Engineer: The target is a serine/threonine protein kinase from Corallococcus, possibly just one domain of it: MTPPPSANAPPAPPVEDAAKAVGTLQVSAIPYATVFLGAKRLGDVQGRTSFKVAPGTYTLQFQHPAGSRTYTVVVPANGTVTQDFRAPKSR

The starting binder is a nanobody: QVQLVEYGGGSVQAGGYLRLSCVASGSTSSIDVTGWYRQAPGKERELVASIFKDGDTDYADSVKGRFTISRDNAKNTVYLQMNSLKPEDTAVYYCAALVWTGSFRAYWGQGTQVTVSS

Structure prediction before any mutation:
């Protein structure tokens, strides 16, 4: 007997069609940073790079050995949000 | 707003030299740091050198001793002197400036091609 997907499936409203659309997060990290979107490590950025990201509101973190900074960004459907970061100098 | 234009790219033989210029125009007084980046086809963009408002510089390990970044504030121009060029230096070179206008904003030039033949 295959357990049916029971009728008690939570009524999750399909509130976000964001998965069908893709936004662009463009970042510049001068001179560089490691970039996180929420808990996900996006990668090491030297200068400018772009990521395709589902629309939504995210915590964007730039990590650098001399200091880190966090931003709240809203990624639009089929659009671009830009966030730039200046790292503190290391000695 | 700031506009950046790179000059000085071209083709040279290995062992040669080039000097790149990054000319800034617009609201240039708030530029905090200017850097040179490069990107070869199929590779990620990488830092080459940067110069901060206070004059401190930073270089990628691969170019130390061969490249020199410098600035002429009167001309709003940042230079990259590239000596002892190698085929591995072949890339599009981009100038970037980070400007404070209530938040940091990065501005980028269009890029200039440097090609080093063996």
């Amino acid at each position: 007997m295959t357990p049916p997907p029971s009728a008690n499936a939570p009524p999750a409203p399909p509130v976000e069609d964001a998965a069908k659309a893709v936004g662009t997060l463009q970042v510049s990290a001068i001179p560089y940073a490691t970039v996180f979107l929420g808990a996900k490590r996006l990668g090491d950025v030297q200068g400018r790079t772009s990521f395709k990201v589902a629309p939504g509101t995210y915590t964007l973190q730039f990590q650098h050995p001399a200091g880190s900074r966090t931003y709240t960004v809203v990624v639009p459907a089929n659009g671009t949000v830009t966030q730039d970061f200046r790292a503190p100098k290391s000695r | 707003q700031v506009q950046l234009v790179e000059y000085g790219g071209g083709s040279v033989q290995a062992g040669g030299y080039l000097r790149l210029s990054c000319v800034a125009s617009g609201s240039t007084s708030s530029i905090d740091v200017t850097g040179w980046y490069r990107q070869a086809p199929g590779k990620e963009r990488e830092l080459v050198a940067s110069i901060f408002k206070d004059g401190d510089t930073d270089y990628a390990d691969s170019v130390k001793g061969r490249f020199t970044i410098s600035r002429d504030n009167a001309k709003n121009t940042v230079y990259l002197q590239m000596n002892s060029l190698k085929p591995e230096d072949t890339a599009v070179y981009y100038c970037a400036a980070l400007v404070w206008t209530g938040s940091f904003r990065a501005y980028w030039g269009q890029g200039t091609q440097v090609t080093v033949s063996s």

Numbering runs sequentially along each chain, not by an antibody scheme. What does the site look like?

Analyst: It is mostly strands, with the target's hydrophobic I30 and P31 alongside D84 and the basic R86 and K89. The binder's framework residues Y37, L47 and W108 cover the I30 and P31 area, while its CDR loops meet the charged residues. Structures and binding effects here are a model's informed guesses, not measurements.

Engineer: Call the best design so far the reference. The first candidate has V33I in CDR1, with F104Y and R105K in CDR3. V33 grazes the target's I30 and R86, F104 rests against R86, and R105 brushes D84. Does it retain less affinity?

Analyst: No, it is predicted to hold much more, and becomes the reference. I33 now packs against I30 and R86, while Y104 and K105 keep their predecessors' contacts. The extra methyl at 33 may fill a gap, though no edit is tested alone.

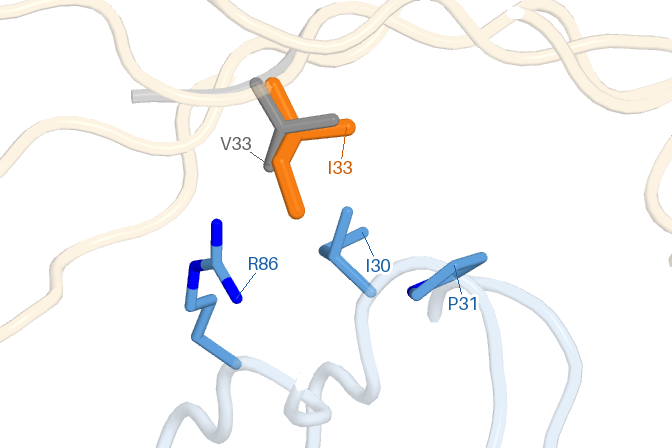
V33I near target I30, P31 and R86, with the old side chain gray, the new one orange and target residues blue. Throughout, dashed lines are the polar contacts of just the one model drawn; the text goes by what most predictions agree on, which may be fewer bonds.

Engineer: Next come I33E, D56Q and L98I. I33 and CDR3's L98 both lie against target I30 and R86, and CDR2's D56 forms a salt bridge with K89. Tighter or looser?

Analyst: Much looser, by prediction, with no reliable pose. Placing a charge beside I30 and removing one beside K89 could both hurt.

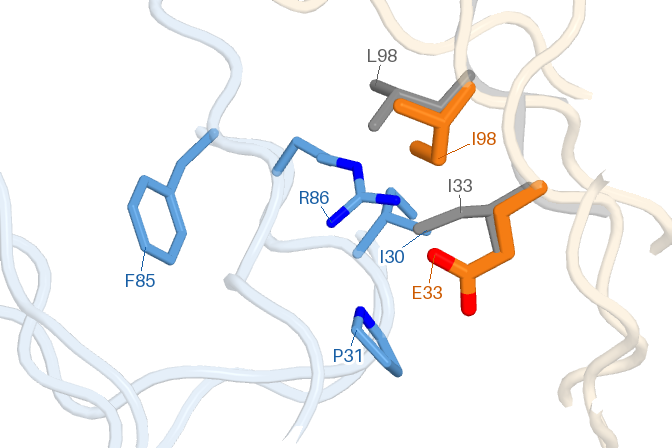
I33E and L98I overlaid on the reference pose, near target I30 and R86.

Engineer: Would D32N, D54N and L98I disrupt binding? D32 in CDR1 pairs with target R86, D54 in CDR2 pairs with K89, and L98 touches I30 and R86.

Analyst: Yes, severely, in the model, which cannot place the binder confidently. Asparagine keeps aspartate's shape without its charge, so losing the salt bridges is a plausible cause.

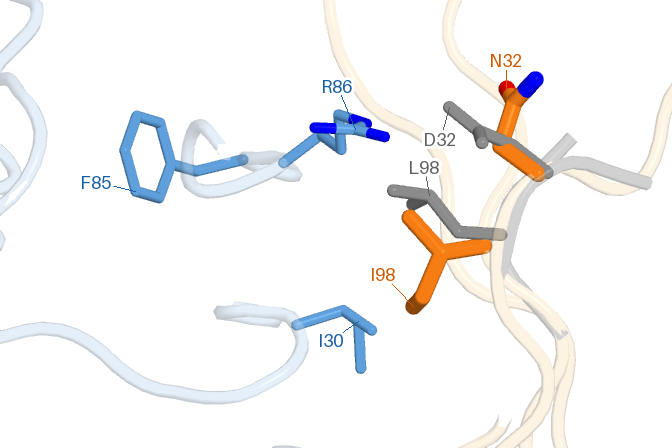
L98I and D32N overlaid on the reference pose, near target I30 and R86.

Engineer: Should D32L, T34N and L98D bind worse? D32 bridges to target R86, CDR1's T34 has no steady partner, and L98 sits against I30 and R86.

Analyst: Yes, far worse is the prediction, and the pose is uncertain. A salt bridge gives way to a hydrophobic side chain and a hydrophobic contact to a charge, and either could be responsible.

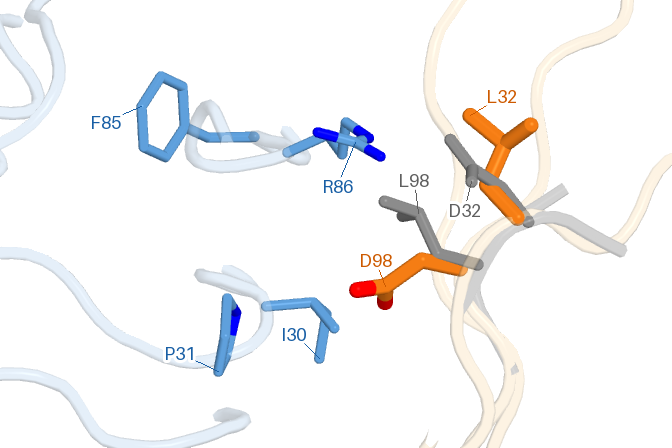
L98D and D32L overlaid on the reference pose, near target I30 and R86.

Engineer: K105 only grazes target D84. Does K105N retain less affinity?

Analyst: Yes, much less is predicted. N105 still grazes D84, so the contacts don't explain it. The positive charge might matter at longer range.

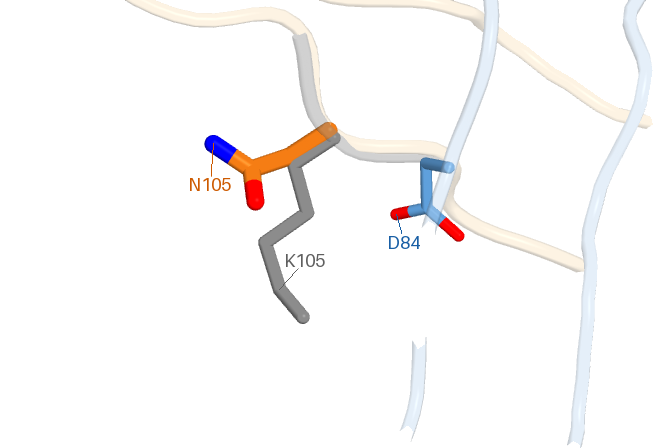
K105N near target D84.

Engineer: L98 packs against target I30 and R86. Does L98Q bind more tightly or more loosely?

Analyst: Far more loosely, the model suggests, with no dependable pose. A polar amide probably makes a poor substitute for leucine against I30.

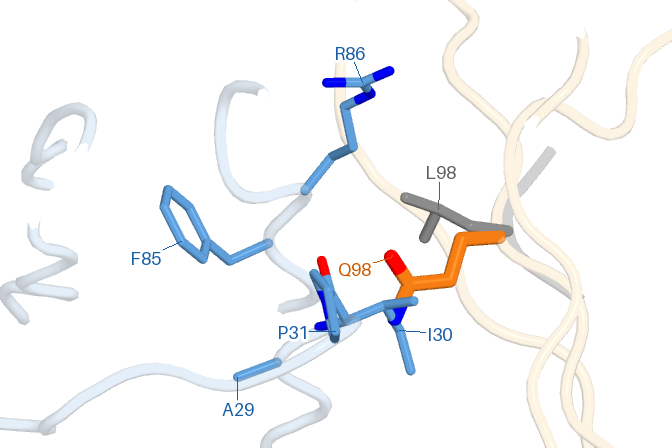
L98Q overlaid on the reference pose, near target I30 and R86.

Engineer: Would D54Y with A106G disrupt binding? D54 pairs with target K89, and CDR3's A106 rests on D84 and makes a backbone hydrogen bond to it.

Analyst: Yes, predicted binding falls sharply and no clear pose emerges. Tyrosine cannot form the salt bridge, and glycine may loosen the backbone beside D84.

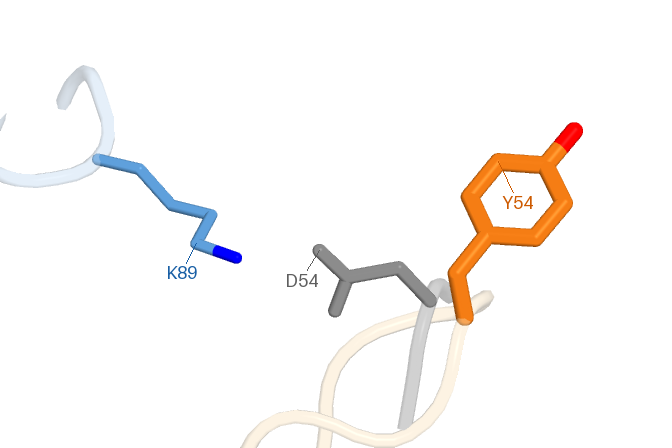
D54Y overlaid on the reference pose, near target K89.

Engineer: Should I33L, D54G and Y104G bind worse? I33 touches target I30 and R86, D54 bridges to K89, and Y104 leans on R86.

Analyst: Yes, it is expected to be far worse, and its placement is unresolved. The glycines remove a charge and a ring and add flexibility, so this says little about leucine at 33.

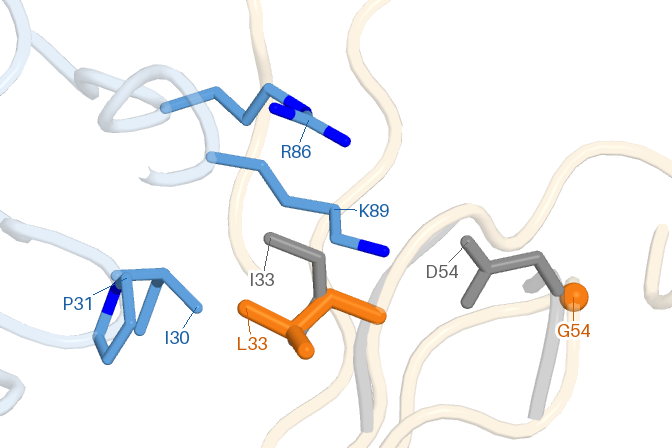
I33L and D54G overlaid on the reference pose, near target I30, R86 and K89.

Engineer: Does I33Q alone, changing that contact with target I30 and R86, retain less affinity?

Analyst: Yes, much less in the prediction, without a trustworthy pose. This suggests that position 33 needs hydrophobic packing, and that even an uncharged polar group suits it poorly.

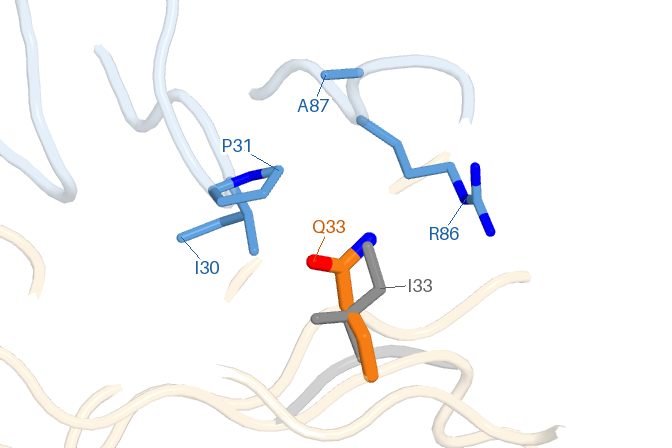
I33Q overlaid on the reference pose, near target I30 and R86.

Engineer: F52 in CDR2 lies against target K89. Is F52Y tighter or looser?

Analyst: Tighter, as predicted, and it becomes the reference. Y52 keeps the ring against K89. The hydroxyl may suit these polar surroundings, but no new contact accounts for the gain.

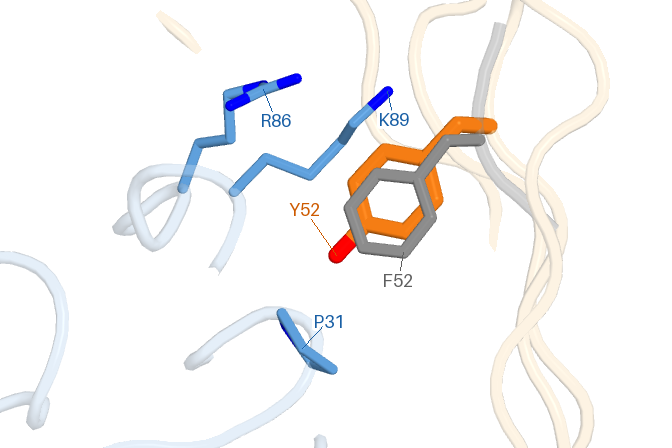
F52Y near target P31, R86 and K89.

Engineer: Would Y52E, D56T and W100S disrupt binding? Y52 and D56 both press on target K89, D56 with a salt bridge, while CDR3's W100 has no steady contact.

Analyst: Yes, modelled binding is far weaker. E52 touches K89 and forms salt bridges with it and R86, but T56 loses contact and S100 makes none. The new charge pairs apparently cannot offset the combined loss of the rings and D56.

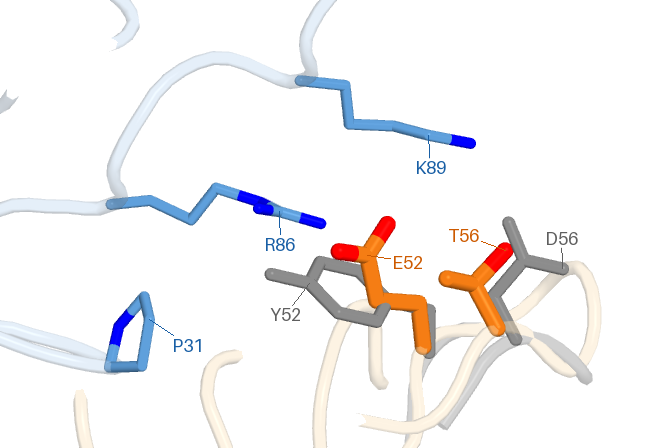
Y52E and D56T near target R86 and K89.

Engineer: Should L98I with Y104D bind worse? L98 touches target I30 and R86, and Y104 rests on R86.

Analyst: No, it should bind better by prediction, and becomes the reference. I98 keeps leucine's contacts. D104 stays against R86, forms salt bridges with R69 and R86, and hydrogen-bonds to target Y71, although the binder's I33 no longer packs on R86. That polar network is an appealing explanation, but the edits are not separated. The earlier losses involving L98I may therefore reflect its companion edits.

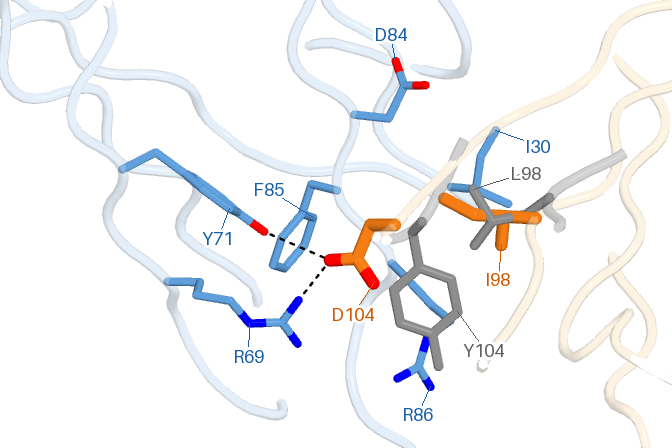
Y104D and L98I near target I30, R69, Y71 and R86.

Engineer: Do D32G, S50G and V99A leave less affinity? D32 packs and pairs with target R86, CDR2's S50 brushes P31, and CDR3's V99 makes a backbone hydrogen bond to R86.

Analyst: Yes, far less is computed, and the pose shifts. G32 only skims R86, while G50 and A99 have no steady contacts. The binder's L47 and W108 also lose their packing on Q46 and I30, respectively. A weaker hold on R86 may let the whole binder slip.

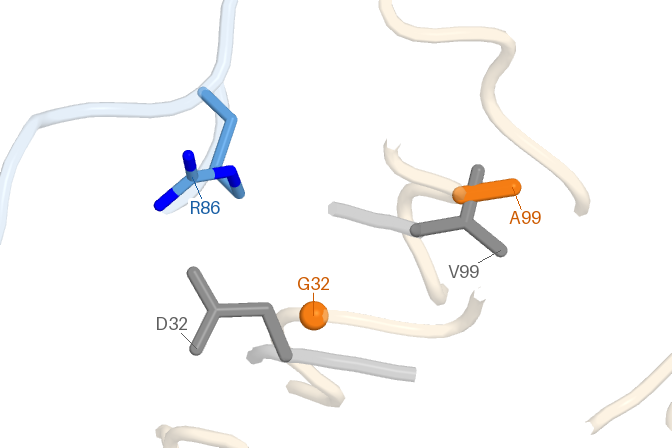
D32G and V99A near target R86.

Engineer: I98 sits against target I30 and R86, and A106 against D84. Is I98R with A106S tighter or looser?

Analyst: Much looser in the model, with no settled pose. Arginine would bring positive charge next to R86 and hydrophobic I30, a likely mismatch. Serine's share is unclear.

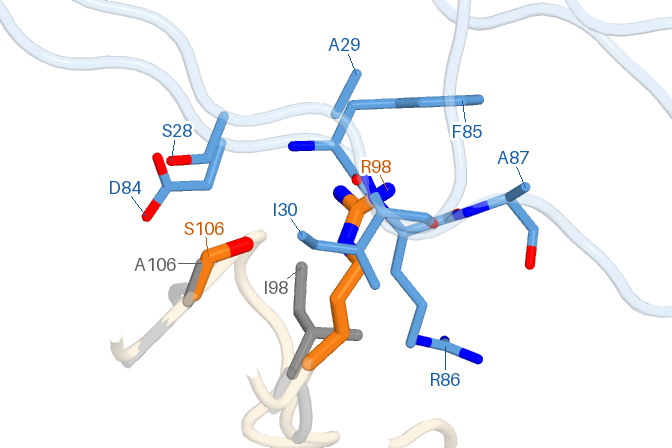
I98R and A106S overlaid on the reference pose, near target I30, D84 and R86.

Engineer: Would D32N, I98S and W100F disrupt binding? All the old residues touch target R86 in this reference, with D32 forming a salt bridge and I98 also reaching I30.

Analyst: Yes, a large loss is predicted, and the binder has no confident position. Less charge and less bulk around R86 probably add up.

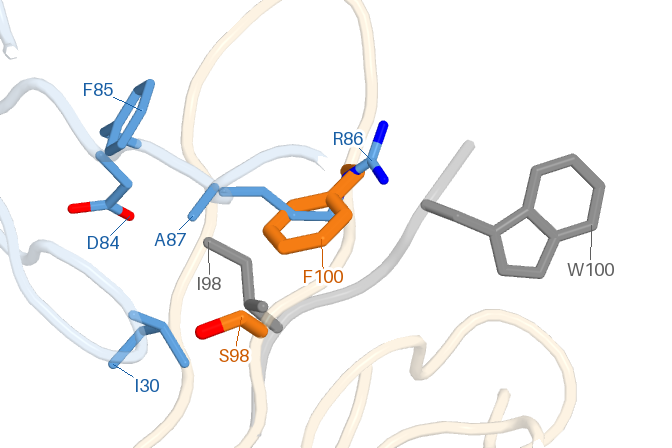
I98S and W100F overlaid on the reference pose, near target I30 and R86.

Engineer: Should D104Y with A106K bind worse? D104 engages target R69, Y71 and R86, and A106 hydrogen-bonds to D84 through its backbone.

Analyst: Yes, the prediction is far worse, with an uncertain pose. Tyrosine gives up the salt bridges, but earlier references accommodate it, so crowding by lysine at 106 is also a suspect.

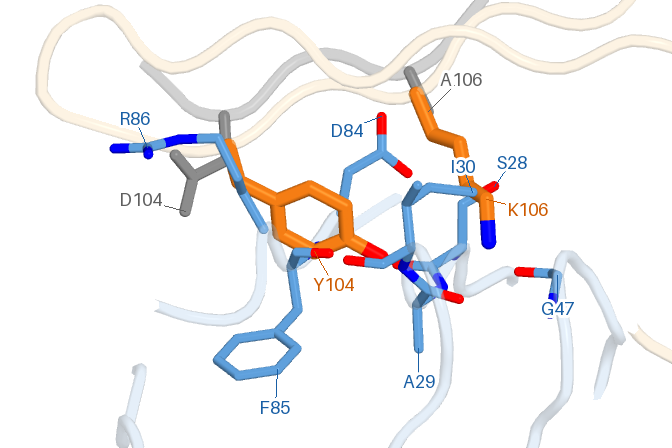
D104Y and A106K overlaid on the reference pose, near target D84 and R86.

Engineer: Y52 lies along target K89, and A106 against D84. Does Y52K with A106T retain less affinity?

Analyst: Yes, much less is expected, and no reliable pose forms. Lysine may repel K89, and branched threonine may fit poorly where alanine sits.

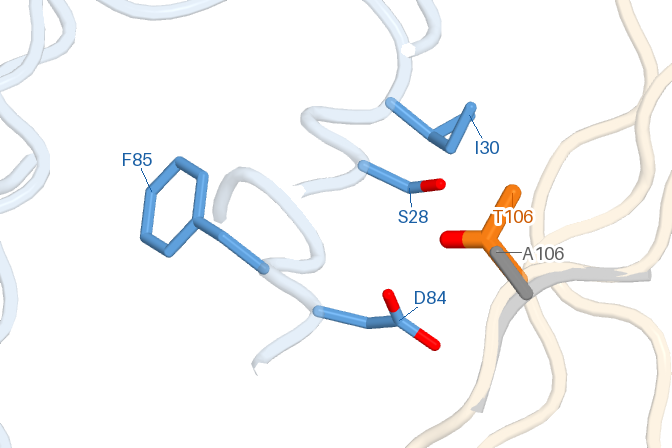
A106T overlaid on the reference pose, near target D84 and F85.

Engineer: And Y52K alone, replacing the ring against target K89: tighter or looser?

Analyst: Far looser, the model says, again without a firm pose. This edit suffices for a large loss, probably by trading ring packing for like charges, so the previous candidate says little about A106T.

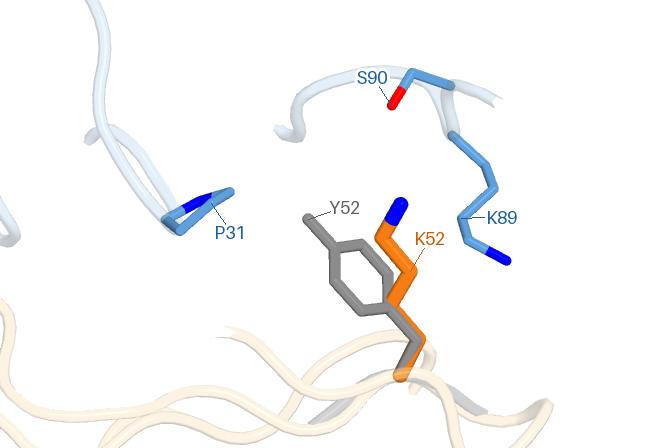
Y52K overlaid on the reference pose, near target P31, K89 and S90.

Engineer: Which design is best overall?

Analyst: The one carrying V33I, F52Y, L98I, F104D and R105K. It is predicted to bind far better than the start, with a confidently modelled interface: QVQLVEYGGGSVQAGGYLRLSCVASGSTSSIDITGWYRQAPGKERELVASIYKDGDTDYADSVKGRFTISRDNAKNTVYLQMNSLKPEDTAVYYCAAIVWTGSDKAYWGQGTQVTVSS

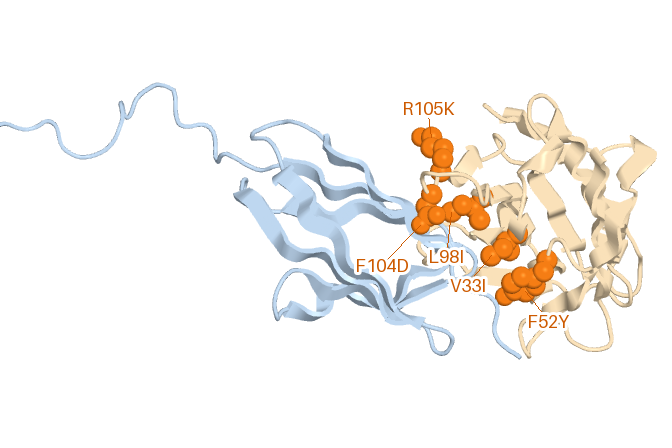
The final complex, with the target pale blue, the binder pale orange and side chains that differ from the start as orange spheres.

Engineer: What does this target want from a binder?

Analyst: The predictions favor hydrophobic packing on its I30 and P31, and acidic partners for its basic residues. On the binder, that means isoleucine at 33 and 98 against I30, alongside the untested framework contacts of Y37, L47 and W108. Aspartate at 32 and 104 meets R86, with D104 also reaching R69 and Y71. Tyrosine at 52 and aspartates at 54 and 56 surround K89. V99 and W100 support R86, and small A106 sits on D84.

The predictions disfavor glutamine at 33 or 98, lysine at 52 and asparagine in place of K105, each tested alone. They also argue against removing the aspartates or replacing A106, though that evidence comes only from combined edits.